# Editing a minibinder against UPF0102 protein NVI5450_2525

The target is UPF0102 protein NVI5450_2525 from Moritella.

Target sequence: MRTRTLKLKQPRKRGEYFEGIAADFLQRQGLIILARNFACRQGEIDLICQHGASSDVKSTTALPTLVFVEVKYRQYTHYGGAISAIPVTKQRKLRYTAQYYMVRNGINENYTPCRFDVIAIEGSSDNIQWITNAF

Starting binder: QPNFGGFFKGFAQYSPREAAEKLIGFYELNKDSPEEQKKLKQDIEFFREEMKKNGEELDFKFD

Predicted structure:
């Protein structure tokens, strides 16, 4: 979380504002932000995070998990309908982009736990829903 | 630029040859995007140079 003067009077991109809120939330949950807005021609991933070992897993045997995060904003009138509904075409693009990220960083996908999560922000920034393994 | 070898030591790693071969796959899938191919070429060349440090050659020729 950035605790010093940030002038966000008019965010040029609404997604940038909500991605910041999601990043702060995930960091408070103990995840490490590895990248933001990682893109190739086929797609873009809003946040890429490392989830280390939980409190019930010892560091000597646990591999960190790569978490690819889609951030969604919606107004209160949309709750319950489309939270986990990432279109199949977008899922394919996100998986392609994730593979590219891993290869470019030398990460072997065949041995790396990974998952795709959604952060849904409804109405105000204090209504955050974290959907793990969303697809 | 690729972040091979150092930044993600907690994750299982590709060898330079494996990374280059995977990137060649991406290069071939992006024939309709000269801009993406330029980036991929730079990444492939990085791993080709890493391979050379171990006496290996990448037998791949750009179009």
């Amino acid at each position: 979380m950035r605790t010093r003067t940030l002038k966000l009077k008019q965010p040029r991109k609404r997604g940038e504002y909500f991605e910041g809120i999601a990043a702060d939330f995930l960091q408070r949950q103990g995840l490490i932000i590895l990248a933001r807005n990682f893109a190739c021609r086929q797609g873009e991933i809003d946040l890429i995070c490392q989830h280390g070992a939980s409190s019930d897993v010892k560091s000597t045997t646990a591999l960190p998990t790569l978490v690819f995060v889609e951030v969604k904003y919606r107004q209160y009138t949309h709750y319950g309908g489309a939270i986990s509904a990432i279109p199949v075409t977008k899922q394919r693009k996100l998986r392609y982009t994730a593979q590219y990220y891993m290869v470019r960083n030398g990460i072997n996908e065949n041995y790396t736990p990974c998952r795709f999560d959604v952060i849904a922000i409804e109405g105000s920034s204090d209504n955050i829903q974290w959907i793990t393994n969303a697809f | 630029q690729p972040n091979f070898g150092g930044f993600f030591k907690g994750f299982a790693q590709y060898s330079p040859r494996e990374a280059a071969e995977k990137l060649i796959g991406f290069y071939e899938l992006n024939k309709d995007s000269p801009e993406e191919q330029k980036k991929l070429k730079q990444d492939i060349e990085f791993f080709r140079e890493e391979m050379k440090k171990n006496g290996e050659e990448l037998d791949f020729k750009f179009d």

Every structure and every effect on binding here is a computed prediction, not a measurement.

## The N-terminal loop and the helices

Problem: Evaluate the effect of Ala12Pro/Phe47Tyr on the starting binder's affinity for the target.

Solution: Predicted affinity increases greatly. In the binder's N-terminal loop, Pro12 keeps alanine's backbone hydrogen bond with target Asn108 and adds packing against target Leu63, Tyr111 and Thr112. Proline may also stiffen the loop. In helix 2, Phe47 grazes target Val103 and Arg104, whereas Tyr47 grazes Gly106. Binder Asn3 and Phe4 lose contacts with target Arg104 and Gly106, respectively. Neither edit can be credited alone, and both are carried into the running best.

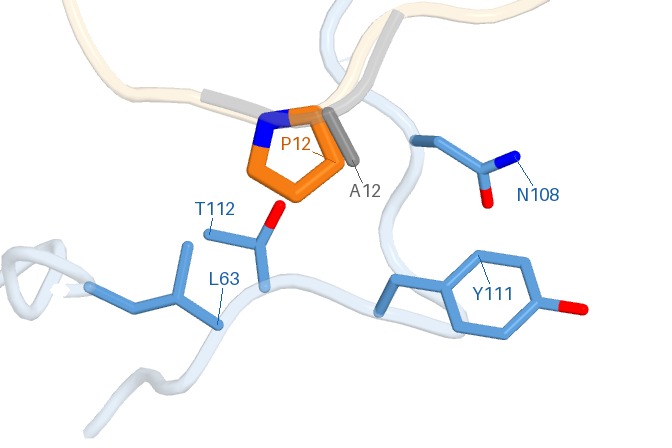
Ala12Pro beside target Leu63, Asn108, Tyr111 and Thr112, with the old side chain gray, the new one orange and target residues blue. The close-ups each come from a single predicted structure, whose polar contacts are dashed; some don't hold up in repeat predictions, and the text doesn't count them.

Problem: Can the Leu29Trp/Asp32Asn mutant out-bind the running best?

Solution: No, it is predicted to fall far short. Trp29 in helix 1 rests against target Tyr96, which leucine only brushes, but neutral Asn32 in the following loop gives up the salt bridge to target Arg41. Binder Asp43 also stops packing against target Arg104. The lost charge may outweigh the new aromatic contact. Neither edit is kept.

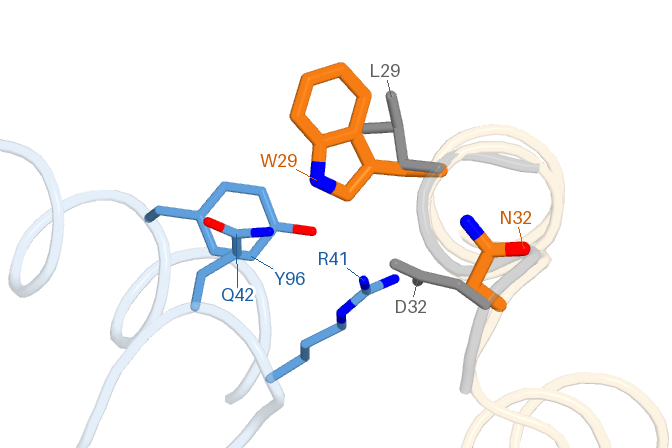
Leu29Trp/Asp32Asn with target Arg41, Gln42 and Tyr96.

Problem: Does Gly6His/Ala19Met reduce the binder's affinity?

Solution: Yes, predicted affinity drops sharply. Before the edits, loop residue Gly6 has no lasting target contact, and Ala19 in helix 1 just reaches target Val103. The mutant cannot be placed reliably on the target, so its contacts are unknown. Crowding by methionine is one possible cause.

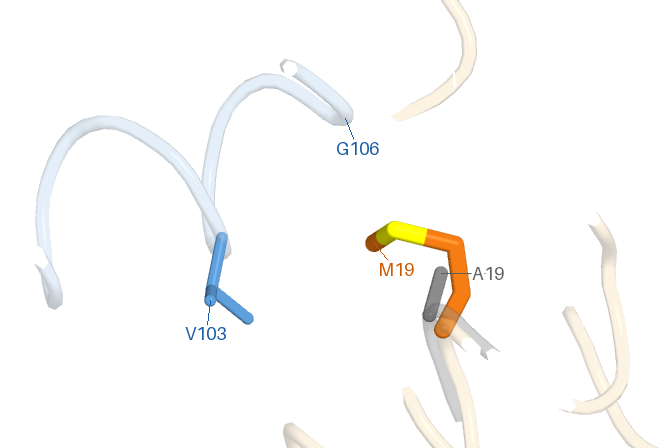
Ala19Met with target Val103 and Gly106.

Problem: Before Phe8Ile goes on the order sheet, does it hurt binding?

Solution: No, it is essentially neutral in the prediction. Loop residue Phe8 lies against target Asn105 and Ile107, while Ile8 meets Tyr101 and Asn105. A smaller hydrophobic side chain seems adequate here, but without a gain the running best keeps Phe8.

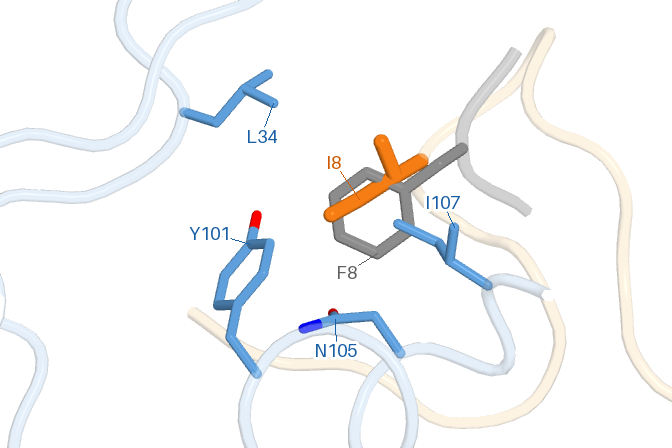
Phe8Ile with target Leu34, Tyr101, Asn105 and Ile107.

Problem: Evaluate the effect of Phe11Ile/Phe26Leu on affinity.

Solution: Computed affinity decreases. In the loop, Ile11 retains target Gln50, Pro64, Leu66 and Ile107 but loses Leu34 and Thr112. In helix 1, Leu26 retains target Tyr100 and Val103 but loses Tyr96 and Gln99. Both replacements stay hydrophobic, so the missing breadth of one or both rings is the likely cost. Both phenylalanines stay.

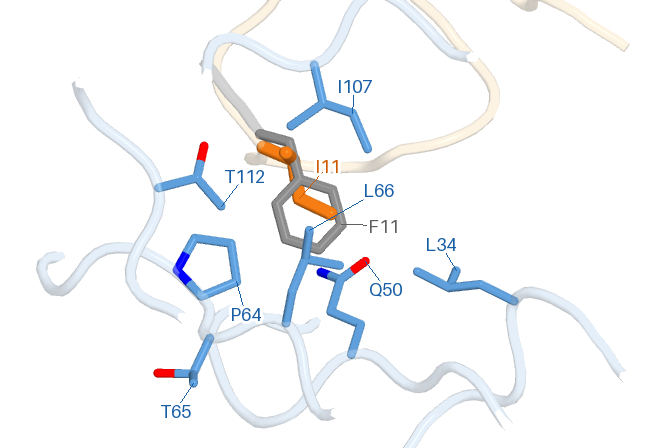
Phe11Ile among target Leu34, Gln50, Pro64, Leu66, Ile107 and Thr112.

## Around target Arg41 and Val103, and the binder's loop

Problem: Can Asp32Ile out-bind the running best?

Solution: No, its modelled binding is far weaker. Asp32 forms a salt bridge with target Arg41, whereas isoleucine only skims Arg41 and Tyr96. This edit isolates position 32 and suggests that losing the charge pair is costly when nothing compensates for it.

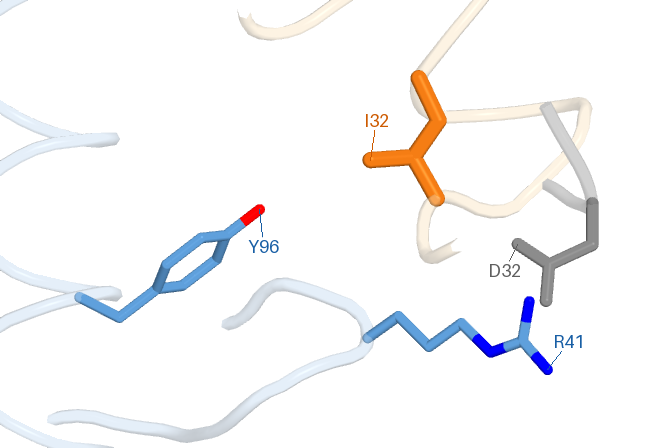
Asp32Ile with target Arg41 and Tyr96, the old binder laid onto the new pose.

Problem: Does Lys22Ser reduce affinity for the target?

Solution: Yes, it is predicted to. Both side chains contact target Val103 from helix 1, although binder Phe8 loses its packing against target Asn105. Lysine's long carbon chain may cover valine better than serine can, but the local contacts do not establish that.

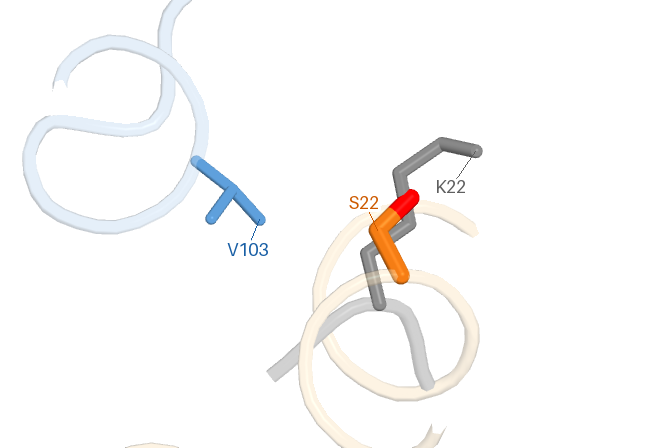
Lys22Ser with target Val103.

Problem: Before Gly6Thr is ordered, should we expect it to hurt binding?

Solution: No, expected binding is about the same. Neither residue makes a persistent target contact from this loop position, which may explain the tolerance. Gly6 stays in the running best.

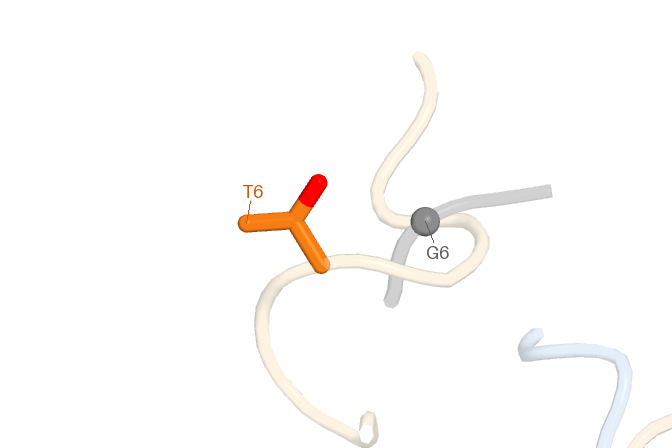
Gly6Thr with the old binder laid onto the new pose and no target residue near enough to draw.

## Along the target helix bearing Tyr100

Problem: Evaluate the effect of Phe26Ile on affinity.

Solution: Predicted affinity decreases. Phe26 spans target Tyr96, Gln99, Tyr100 and Val103, while isoleucine, like leucine earlier, reaches only Tyr100 and Val103. Binder Glu36 also loses its contact with target Cys40. The aromatic ring appears better suited to bridging successive turns of the target helix, and it is retained.

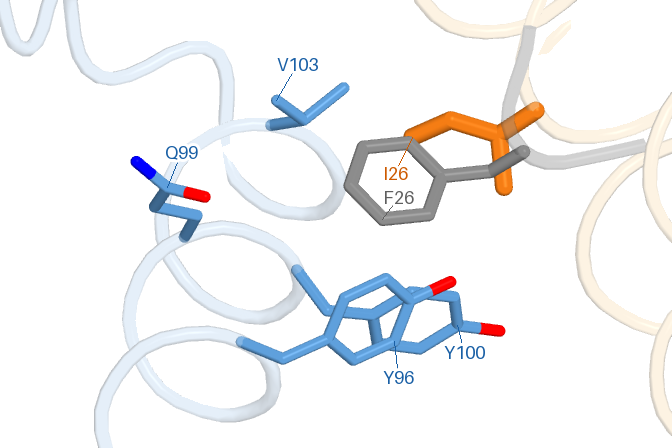
Phe26Ile with target Tyr96, Gln99, Tyr100 and Val103.

Problem: Can the Asp43Glu mutant out-bind the running best?

Solution: No, it falls short in the prediction. Either acid in helix 2 lies against target Arg104 and forms a salt bridge with it, so these contacts do not explain the drop. Binder Glu36 loses target Cys40, which may mean that the longer side chain shifts the helix.

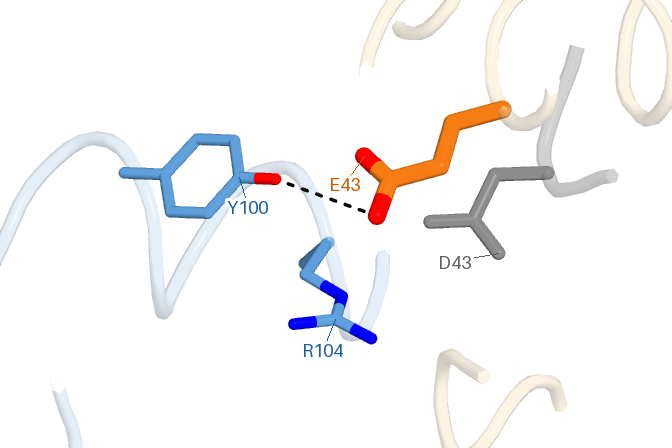
Asp43Glu with target Tyr100 and Arg104.

Problem: Does Lys22Tyr reduce the binder's affinity?

Solution: Yes, the computed reduction is large. Tyrosine sits against target Val103 just as lysine does, leaving the cause unclear. Since small serine and bulky tyrosine both fare worse, lysine's charge or flexibility may matter. Lys22 stays.

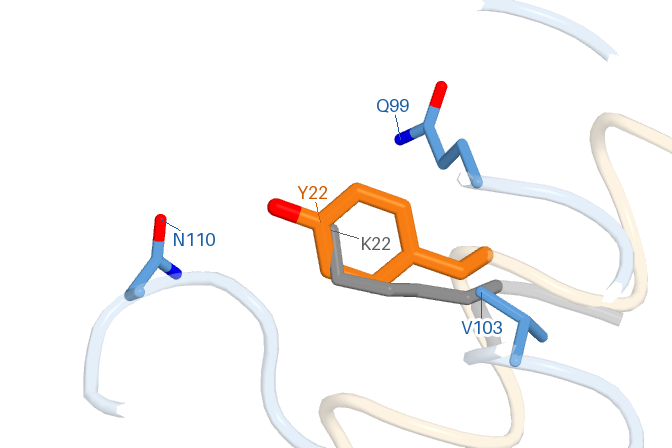
Lys22Tyr with target Gln99, Val103 and Asn110.

Problem: Before Ala19Tyr/Leu40Thr goes on the order sheet, does it hurt binding?

Solution: Yes, predicted binding suffers badly. In the running best, Ala19 lightly touches target Val103, and Leu40 in helix 2 leans on target Tyr100. The mutant has no dependable bound arrangement. Both mutants that enlarge position 19 share this fate, hinting at limited room, though each carries another edit. Here the smaller, more polar Thr40 could also be responsible.

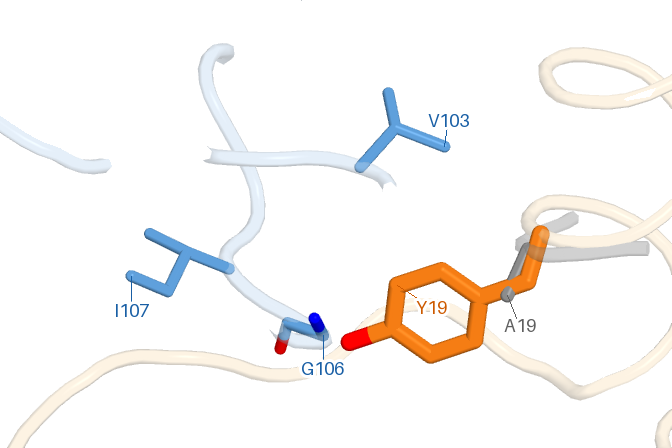
Ala19Tyr with target Val103, Gly106 and Ile107.

## The target loops flanking that helix

Problem: Evaluate the effect of Phe8Val on affinity.

Solution: There is no discernible effect on predicted affinity. Valine preserves the contacts with target Asn105 and Ile107, and binder Phe11 gains one with target Thr65. As with isoleucine, the ring at position 8 seems dispensable. The edit is not carried forward.

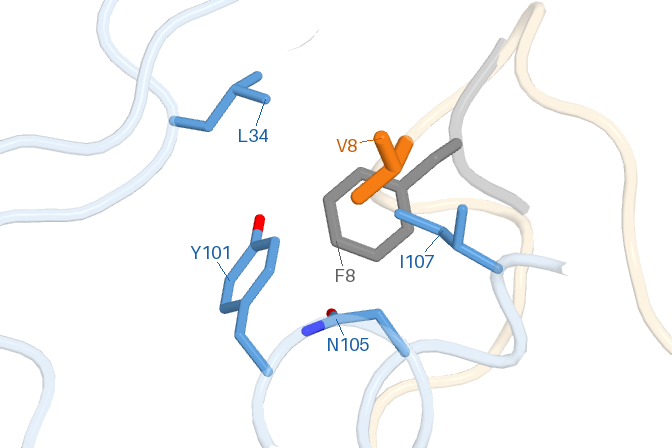
Phe8Val with target Leu34, Tyr101, Asn105 and Ile107.

Problem: Can Glu36Phe out-bind the running best?

Solution: Yes, it is predicted to. From helix 2, Glu36 packs only against target Cys40, while Phe36 also reaches Arg41 and Tyr100. A ring plausibly suits the flat faces of arginine and tyrosine. The binder's loop contacts shift too: Asn3 gains a backbone hydrogen bond to target Asn105, Phe4 regains target Gly106, Phe8 trades target Asn105 and Ile107 for Gln50, and Phe11 leaves target Gln50. Glu36Phe joins Ala12Pro/Phe47Tyr in the running best.

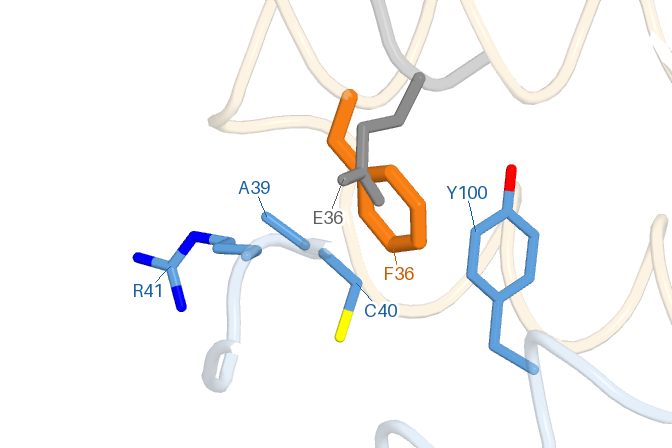
Glu36Phe with target Ala39, Cys40, Arg41 and Tyr100.

Problem: Does Asn3Leu/Tyr14Glu reduce affinity for the target?

Solution: Yes, modelled affinity falls steeply. In the unedited loop, Asn3 has its backbone hydrogen bond to target Asn105. Tyr14 covers target Val103, Gly106, Ile107 and Asn108, and bonds backbone to backbone with Gly106. The mutant's placement is too uncertain to assign contacts. A charge may suit this largely nonpolar patch poorly, but Leu3 could contribute.

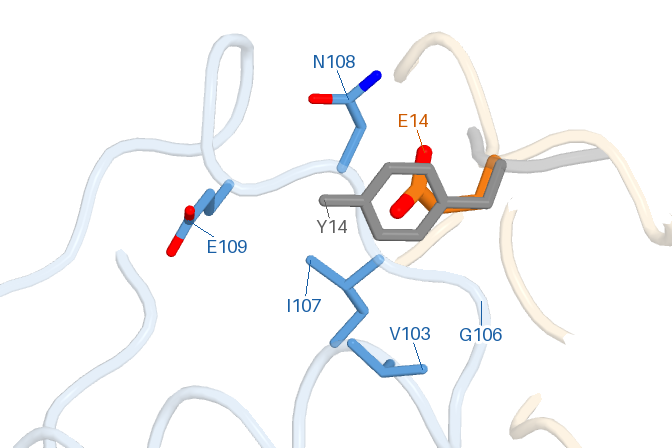
Tyr14Glu with target Val103, Gly106, Ile107, Asn108 and Glu109.

## Around target Arg41 and Arg104

Problem: Before Ser33Asp/Asp43Glu is ordered, should we expect it to hurt binding?

Solution: Yes, a large loss is expected. Loop residue Asp33 keeps serine's packing against target Arg41 and adds a salt bridge. Glu43 keeps the hydrogen bond to target Tyr100 and the contacts with Arg104, and adds packing against Tyr100. Meanwhile binder Asn3, Phe4 and Phe8 undo the shifts that came with Phe36, and Phe11 gains target Leu34. The local gains do not explain the outcome, although Asp43Glu alone is also unfavorable in the earlier running best.

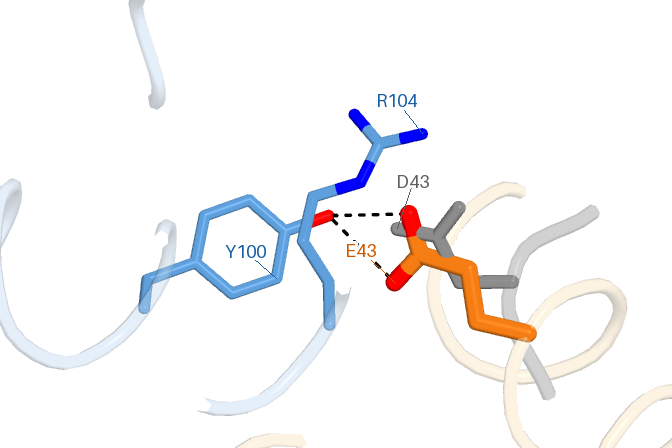
Asp43Glu with target Tyr100 and Arg104.

Problem: Evaluate the effect of Gln1Val on affinity.

Solution: Computed affinity shows no clear change. At the binder's N-terminus, glutamine brushes target Arg104 and Asn105, and valine brushes only Arg104. Such marginal contacts probably contribute little. Gln1 stays.

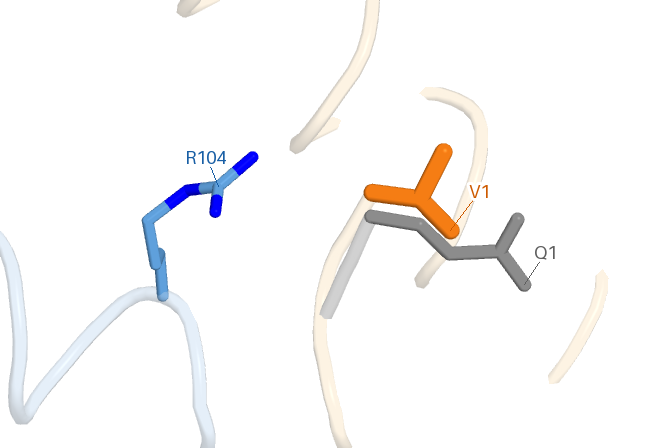
Gln1Val with target Arg104.

Problem: Can Gln1Asp/Asn30Tyr out-bind the running best?

Solution: No, it is predicted to fall short. Asp1 only grazes target Arg104, without a salt bridge. In the loop between the helices, Tyr30 still lies against target Arg41, but it contacts and hydrogen-bonds to target Gln42 in place of asparagine's bond to Tyr96. Binder Phe26 also loses target Tyr96, and N-terminal loop contacts rearrange. Releasing Tyr96 may be the cost, though the edits are not separated.

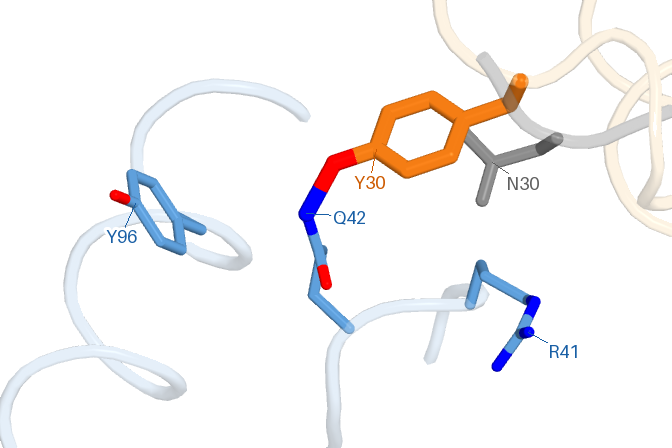
Asn30Tyr with target Arg41, Gln42 and Tyr96.

Problem: Does Asp32Trp/Lys39Met reduce the binder's affinity?

Solution: No, predicted affinity stays about level. Trp32 gives up the salt bridge and only skims target Arg41. In helix 2, Met39 exchanges lysine's hydrogen bond to the backbone of target Ala39 for packing against target Tyr100, and the N-terminal loop contacts shift again. Met39, or the Phe36 already present, may offset the lost charge pair, or tryptophan may be better tolerated than the earlier replacements. Neither edit is kept.

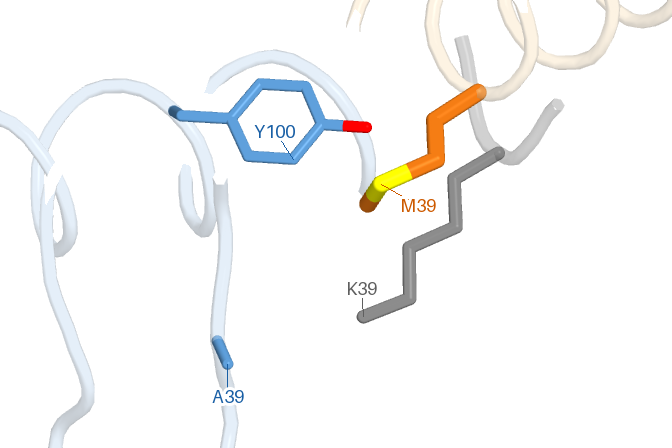
Lys39Met with target Ala39 and Tyr100.

## The whole interface

The best design overall is Ala12Pro/Glu36Phe/Phe47Tyr. It is predicted to bind far better than the starting binder, and its interface is modelled with confidence.

Final binder: QPNFGGFFKGFPQYSPREAAEKLIGFYELNKDSPEFQKKLKQDIEFYREEMKKNGEELDFKFD

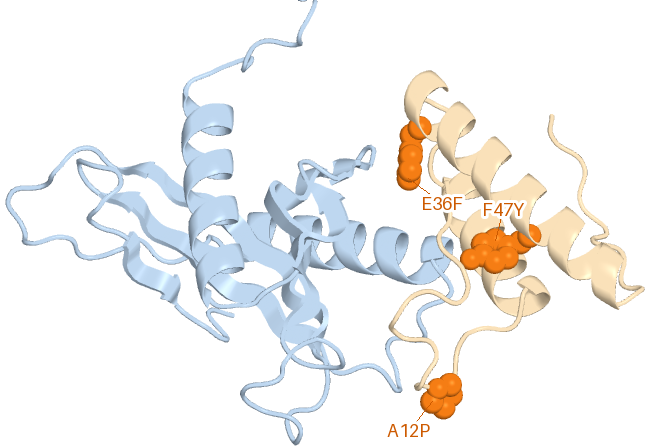
The final complex, with the target pale blue, the binder pale orange and the side chains that differ from the start as orange spheres.

The predictions favor broad hydrophobic cover of the target helix around Tyr100 and Val103, supplied by binder Tyr14, Leu23, Phe26 and Leu40. An aromatic ring suits position 26, and another at 36 links target Tyr100 to Cys40 and Arg41. Pro12 and Tyr47 are favored as a pair. In the final model, Pro12 rests against target Tyr111, and Tyr47 hydrogen-bonds to the backbone of target Arg104 and Gly106.

Around this core, the predictions favor lysine at 22, the short acid Asp43 against target Arg104, and probably Asn30 bonded to target Tyr96. Asp32 against target Arg41 is worth keeping, although one combination tolerates its loss. Position 8 accepts smaller hydrophobic residues, while Val1 and Thr6 make little difference.

They argue against shrinking Phe26, replacing Lys22 with serine or tyrosine, and lengthening Asp43. With less certainty, because the evidence comes from paired edits, they also argue against bulk at 19, an acid at 14 and smaller residues at 11 or 40. An added contact, even a salt bridge, does not guarantee better predicted binding.